# Tuning a minibinder against a Barwin domain protein

The target is a Barwin domain-containing protein from Xylariales, possibly just one domain of it.

Target sequence: MFSLTKIVAAVGLVATSAVAFTGDLTHYDAGLGACGWTNTASDMIVALAIAQYGTDANPNNAAVCGKQIAINYNGKTVVAEVVDKCWGCASGDIDVSNAVFSQLTDLGVGRVQVTWDFI

Starting binder: MMTKKEVKEFIKTLSSKELRKYMKEEFLFTPSYPPDKGDDEMSPEVLALFLQDNLFVVDRQMPN

The two are predicted to dock like this:
Amino acid sequence: MFSLTKIVAAVGLVATSAVAFTGDLTHYDAGLGACGWTNTASDMIVALAIAQYGTDANPNNAAVCGKQIAINYNGKTVVAEVVDKCWGCASGDIDVSNAVFSQLTDLGVGRVQVTWDFI
Amino acid sequence: MMTKKEVKEFIKTLSSKELRKYMKEEFLFTPSYPPDKGDDEMSPEVLALFLQDNLFVVDRQMPN
Repeated sequence: MFSLTKIVAAVGLVATSAVAFTGDLTHYDAGLGACGWTNTASDMIVALAIAQYGTDANPNNAAVCGKQIAINYNGKTVVAEVVDKCWGCASGDIDVSNAVFSQLTDLGVGRVQVTWDFI
Repeated sequence: MMTKKEVKEFIKTLSSKELRKYMKEEFLFTPSYPPDKGDDEMSPEVLALFLQDNLFVVDRQMPN
């Protein structure tokens, strides 16, 4: 029976992204976003800077819409879904729902540096 | 009640702060803008791109 060895080898050969972003984490009031969906503060969602979101005239067409990111801060990891474009973000910054931010640190901190990557 | 064309022309006259307020109130459109930068004016280049997105929302939300 060779399937377990082949499965392990195939999993071991899956390339993982080596590209990680470093940027600021902030939080915003969610609603109708650039991907064309309506979200709330309790949803696990993120807005990306224009450099990562893109500039298609129809913002619903962004390839990143619905992709997930993993956000790392002080040994914690939280997953969020891309739903929006952030107009006040520098490249690599992310703006998240209160639900995402509060799982990483206190909302009152307002802005912290994180690392993150697409998953 | 304004037509879609009248709304599109109206929003072109607004500052970024006024545009964000109008679109939130009329369309629930709340594009991400970090709160510690919420009152800063966008550059003319950025505002033009932002307006393009807001015009898209008006087109989508107001039926022909």

All structures and outcomes here are model predictions, untested by experiment.

## L to K at position 49, F to K at 50, Q to E at 52, F to R at 56

In the baseline, initially the starting binder, L49 and F50 rest on target W87, Q52 on target A57, and F56 on target N58, P59 and N60. One would expect this candidate to bind far more weakly. No reliable pose emerges, probably because charges replace nonpolar packing.

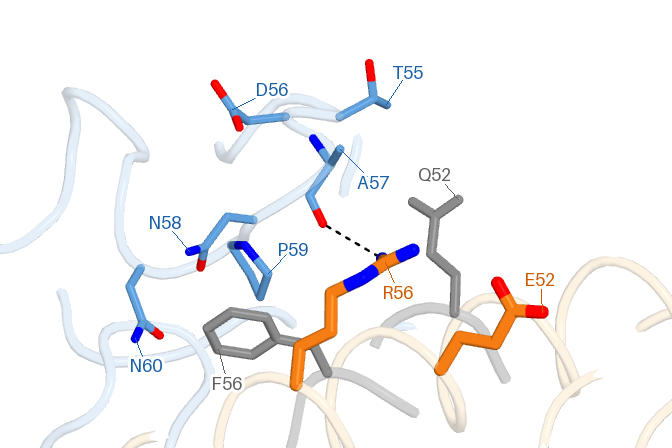
F to R at 56 and Q to E at 52 near target A57 and P59, with old side chains gray, new ones orange and target residues blue. Only one of the repeated predictions is pictured each time, with dashes for its possible hydrogen bonds; only those that persist from model to model count as bonds in the text.

## L to V at position 28, L to Q at 49, Q to R at 52, F to M at 56

Binder L28 makes a backbone hydrogen bond with target L32; the other positions meet target W87 and A57 through N60. The swaps render the binder much less potent in the prediction. Its placement is uncertain, perhaps from weakened helix packing.

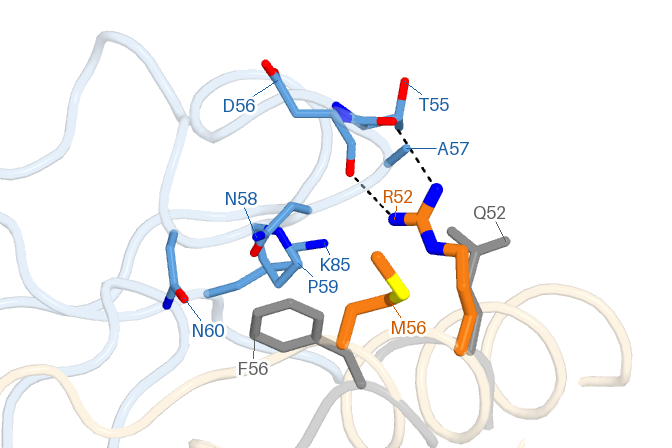
F to M at 56 and Q to R at 52 near target T55 through N60.

## L to I at position 28, F to W at 29

Both binder residues contact target L32, and F29 also meets target G33. The computed outcome is a large loss. Binder W29 adds a hydrogen bond to target L32 and reaches target A34, but positions 28 and 30 lose their backbone bonds to that leucine, which may matter more.

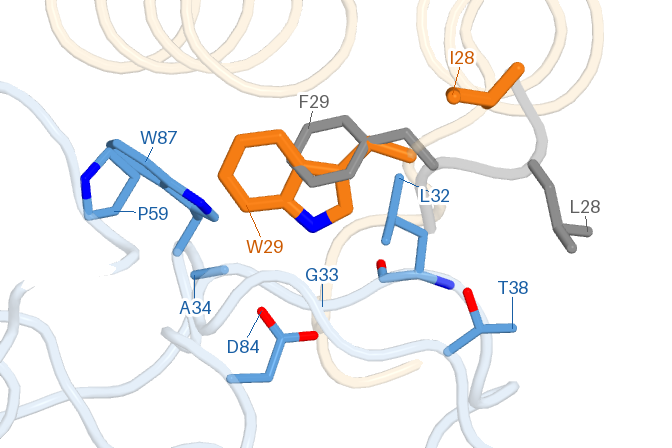
F to W at 29 and L to I at 28 near target L32, G33 and A34.

## K to S at position 24, F to W at 29, P to N at 34, M to Y at 42

In order, these residues graze target D29 and lie against target L32/G33, T26/C86/G88 and W87. Predicted binding is far lower. The pose is unresolved; removing proline may loosen the binder's loop.

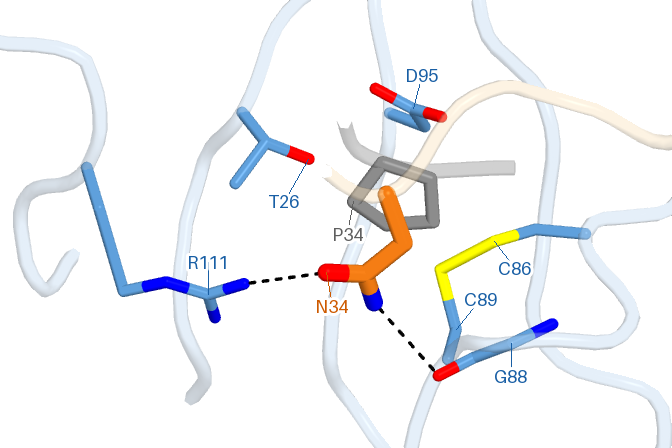
P to N at 34 near target T26, C86 and G88.

## Y to A at position 33, D to N at 53

Binder Y33 covers target W87 and G88, while D53 meets target P59 and W87 and forms a salt bridge with target K85. The candidate is expected to lose much of its affinity. It docks uncertainly, plausibly for want of both ring and charge.

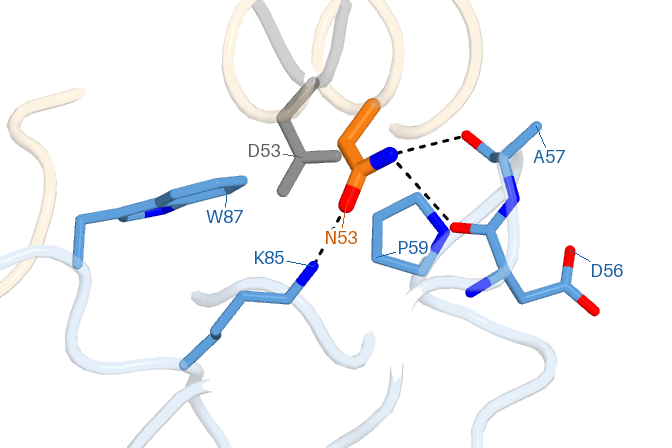
D to N at 53 near target P59, K85 and W87.

## S to Y at position 32, D to Y at 53

Binder S32 nestles against target Y28 and C86, hydrogen bonding to target D84, W87 and D95; binder D53 pairs with target K85. Modelled affinity declines sharply. No dependable pose appears, and tyrosine likely overfills the serine's niche.

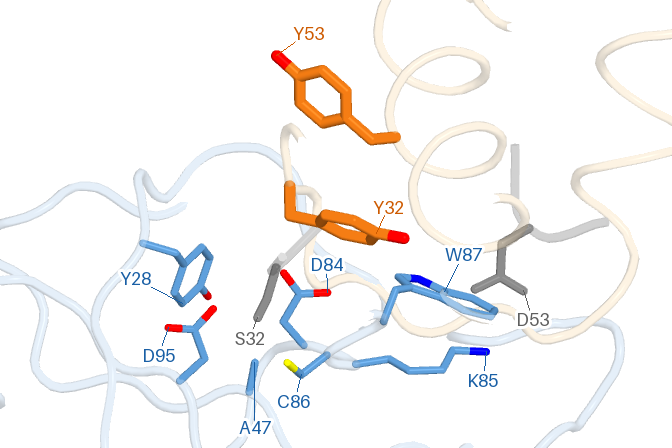
S to Y at 32 and D to Y at 53, overlaid on the earlier pose near target K85, W87 and D95.

## V to A at position 46, L to M at 49, F to V at 50, Q to S at 52

The first three residues surround target W87, and the fourth touches target A57. One would expect far weaker binding than the baseline's. The complex is poorly defined, possibly because smaller side chains leave the tryptophan exposed.

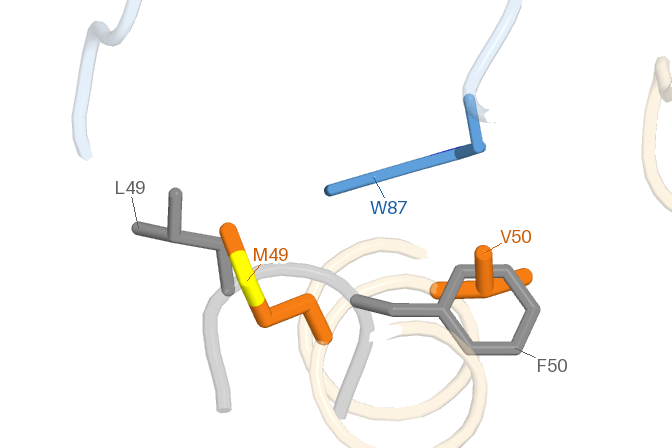
L to M at 49 and F to V at 50 beside target W87.

## K to H at position 37, Q to T at 52

Binder K37 lies on target G88, near the like charge of target R111; binder Q52 touches target A57. These swaps render the binder far less potent, by prediction. Binder H37 hydrogen bonds to target G88, while T52 has no lasting contact. The contacts hardly explain so large a drop.

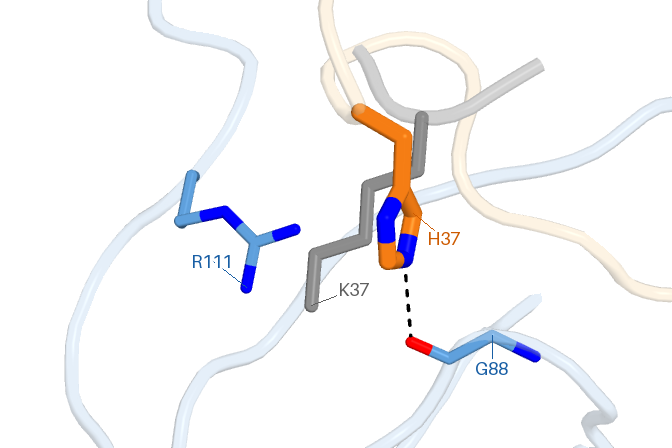
K to H at 37 near target G88 and R111.

## S to F at position 32, P to R at 34, V to W at 46, R to F at 60

Binder S32 and P34 sit against target C86, V46 meets target W87, and R60 hydrogen bonds to target N60. The modelled outcome is a heavy loss. No convincing pose forms, suggesting crowding by the bulkier replacements.

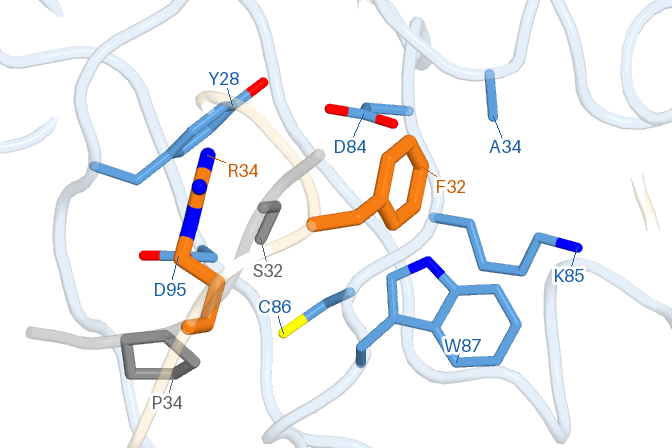
P to R at 34 and S to F at 32, overlaid on the earlier pose near target C86 and D95.

## F to W at position 27, P to Y at 35, K to G at 37, Q to E at 61

Binder F27 and Q61 brush target L32, P35 brushes target H27, and K37 meets target G88. Computed binding is much lower. The pose is uncertain, and these light contacts do not explain why.

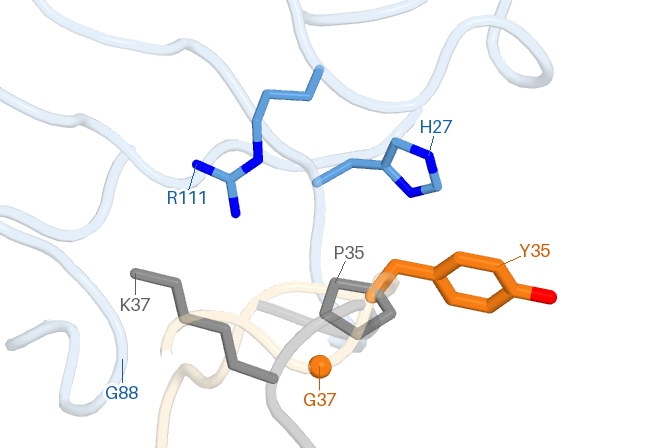
P to Y at 35 and K to G at 37 near target H27, G88 and R111.

## D to N at position 53, F to V at 56

Binder D53 pairs with target K85, and F56 spans target N58 through N60. The candidate is predicted to lose affinity steeply. The pose shifts, binder N53 bonds to target N58, and V56 disengages. The salt bridge and ring probably help position the helix.

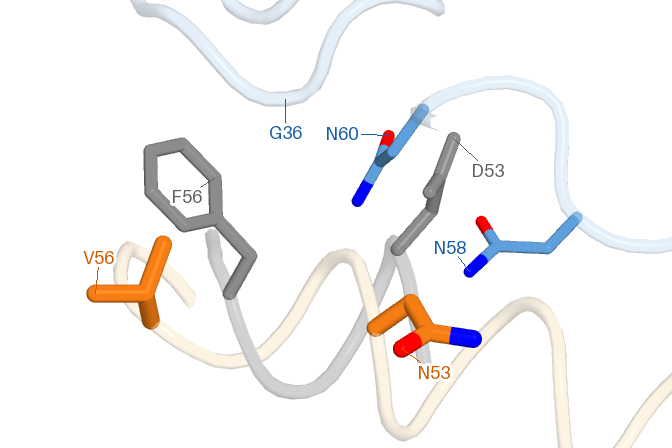
D to N at 53 and F to V at 56 near target N58 and N60, with the old binder overlaid on the new pose.

## K to R at position 24, L to M at 28, F to W at 29, F to L at 50

Binder K24 grazes target D29, L28 and F29 engage target L32, and F50 meets target W87. Predicted affinity declines. Binder W29 reaches target A34, T30 adds a bond to target L32, and L50 keeps its contact. However, R24 disengages and M28 loses its backbone bond, possibly offsetting the additions.

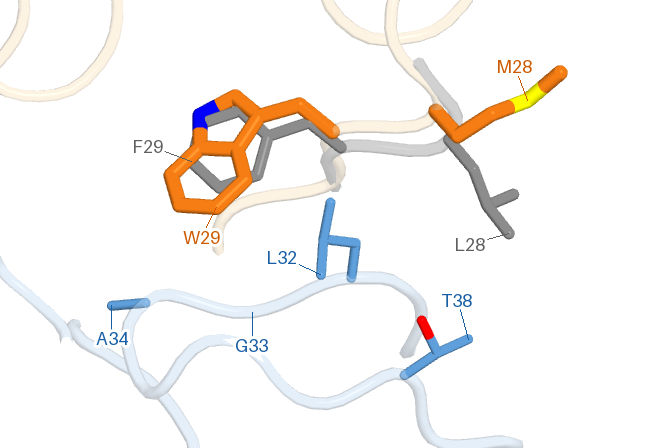
F to W at 29 and L to M at 28 near target L32, G33 and A34.

## L to M at position 28, Y to L at 33, F to W at 50, F to Y at 56

Binder L28 bonds to target L32, Y33 and F50 flank target W87, and F56 covers target N58 through N60. One would expect this candidate to bind much more weakly. Binder M28 and W50 keep their contacts and Y56 adds hydrogen bonds, but L33 only skims target W87, a plausible cause.

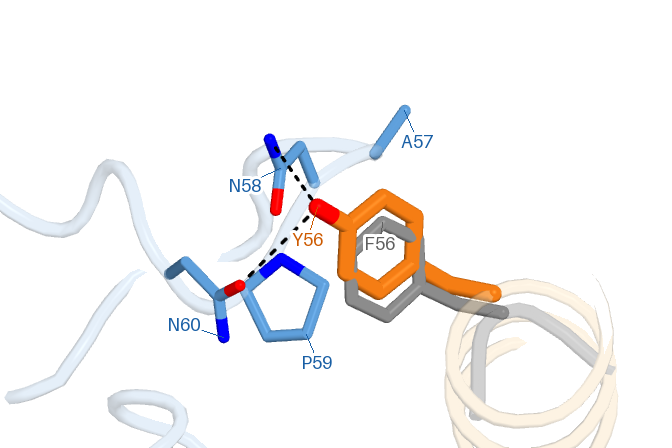
F to Y at 56 near target N58, P59 and N60.

## F to K at position 27, T to N at 30, P to N at 34, F to V at 56

Binder F27 grazes target L32, and T30 bonds to the backbone of target D29, G31 and L32. Binder P34 meets target T26, C86 and G88; F56 meets target N58 through N60. The swaps render the modelled binder far less potent. Binder N30 and N34 find new backbone partners, yet L28 loses its bond to target L32, and S32 and Y33 lose contacts with target W87. The loop appears to be unseated.

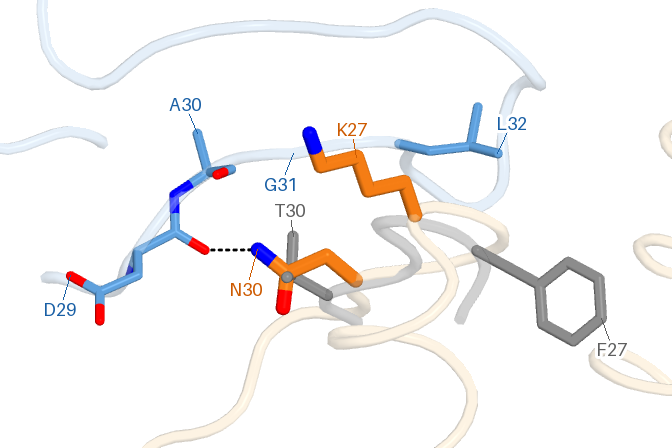
T to N at 30 and F to K at 27 near target D29 through L32.

## L to G at position 28, Q to R at 52

Binder L28 bonds through its backbone to target L32, and Q52 touches target A57. The predicted outcome is a gain, and this candidate becomes the baseline. Binder G28 keeps the bond, T30 settles onto target G31, and R52 hydrogen bonds to the backbone of target T55 and D56. Glycine's flexibility and arginine's reach could both help, though arginine did not rescue the earlier candidate carrying it.

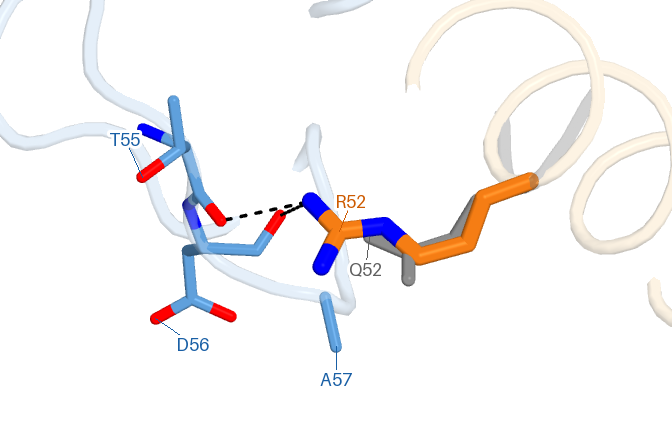
Q to R at 52 near target T55, D56 and A57.

## T to H at position 30, M to K at 42, L to M at 49, Q to L at 61

Binder T30 bonds to target D29, G31 and L32, M42 and L49 meet target W87, and Q61 now rests on target L32. Computed binding is lower. Binder M49 reaches target I50 and T55, but H30 keeps only the bond to target D29, while K42 and L61 make faint contact. A looser loop may be responsible.

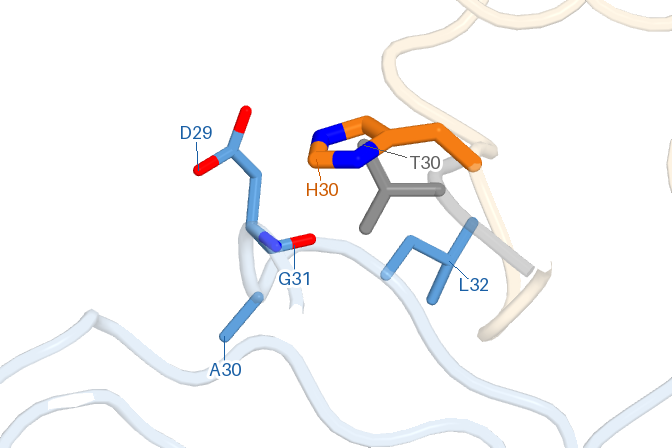
T to H at 30 near target D29 through L32.

## F to Y at position 29, T to Q at 30, P to D at 35, R to Q at 60

Binder F29 and T30 line target D29 through G33, P35 grazes target H27, and R60 bonds to target N60. The candidate is expected to gain affinity, and all four swaps enter the baseline. Binder Y29 and Q60 preserve their contacts, and Q30 bonds to target D29, A30 and L32. Binder D35 adds backbone and side-chain bonds to target H27. Unlike proline, it has a backbone NH to donate, which may contribute, though no swap is tested alone.

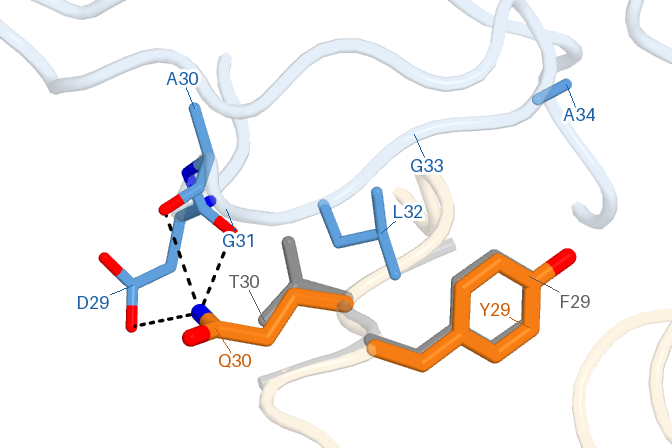
T to Q at 30 and F to Y at 29 near target D29 through A34.

## L to I at position 49, F to N at 56

Binder L49 meets target W87, and F56 covers target N58 through N60. Modelled affinity declines. Binder I49 keeps its contact, but N56 trades broad packing for a bond to target A57, and R52 nears the like-charged target K85. Both effects could be costly.

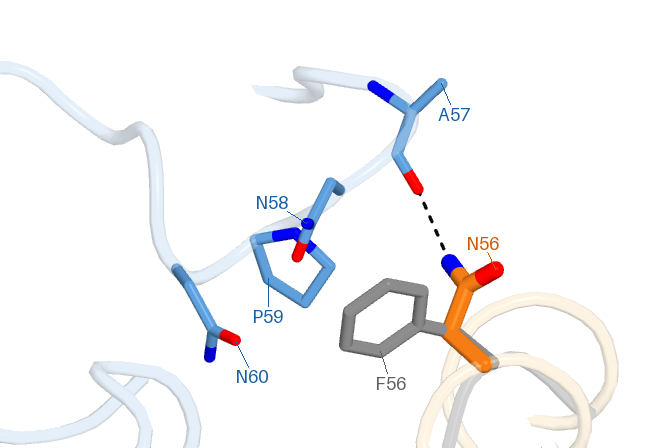
F to N at 56 near target A57 through N60.

## D to F at position 35, D to E at 36, K to E at 37, F to A at 56

Binder D35 bonds to target H27, D36 pairs with target R111, K37 meets target G88, and F56 covers target N58 through N60. One would expect weaker binding than the baseline's. All three loop residues disengage, binder A56 makes only faint contact, and M42 leaves target W87, together a likely explanation.

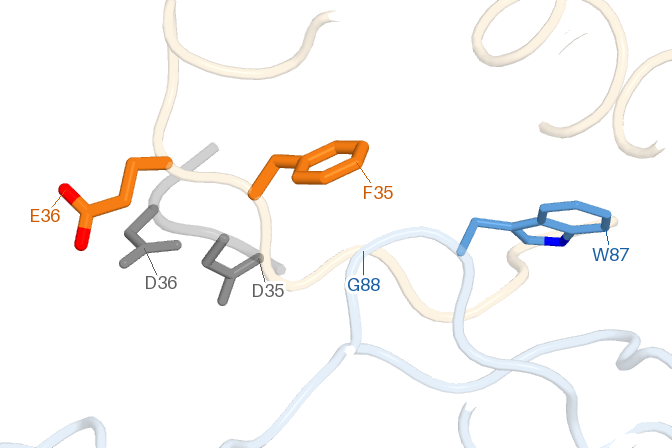
D to F at 35 and D to E at 36 near target W87 and G88, with the old binder overlaid on the new pose.

## What this target wants from a binder

The best design carries G28, Y29, Q30, D35, R52 and Q60. It has a confidently modelled interface and is predicted to bind far better than the starting binder.

Final binder: MMTKKEVKEFIKTLSSKELRKYMKEEFGYQPSYPDDKGDDEMSPEVLALFLRDNLFVVDQQMPN

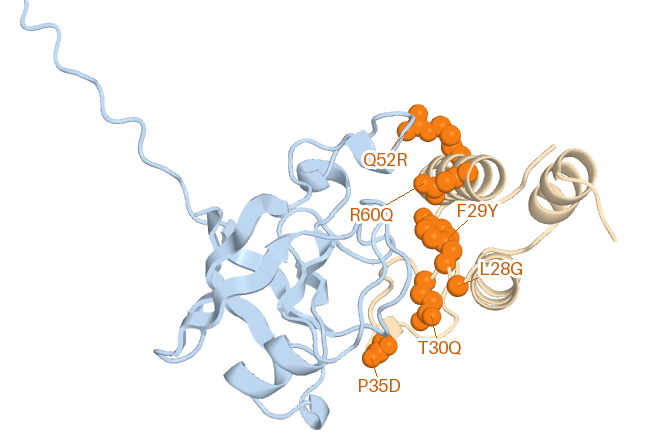
The final complex, with the target pale blue, the binder pale orange and changed side chains as orange spheres.

The predictions favor enclosing target W87 with binder Y33 and the nonpolar M42, V46, L49 and F50. In the binder's loop, they favor backbone bonds from positions 28 and 30 to target L32, a small polar residue at 32, proline at 34 and aspartate at 35 facing target H27. Acidic binder residues at 36 and 53 complement target R111 and K85. Along the helix, the preferred design has arginine at 52 reaching the target backbone and phenylalanine at 56 covering target P59.

Swaps were always tested in groups, so individual preferences remain inferences. The predictions discourage tryptophan at binder position 29, bulk at 32, removing the ring at 33 or the charge at 53, and replacing F56. Extra hydrogen bonds appear to help only when the existing packing and loop anchors survive.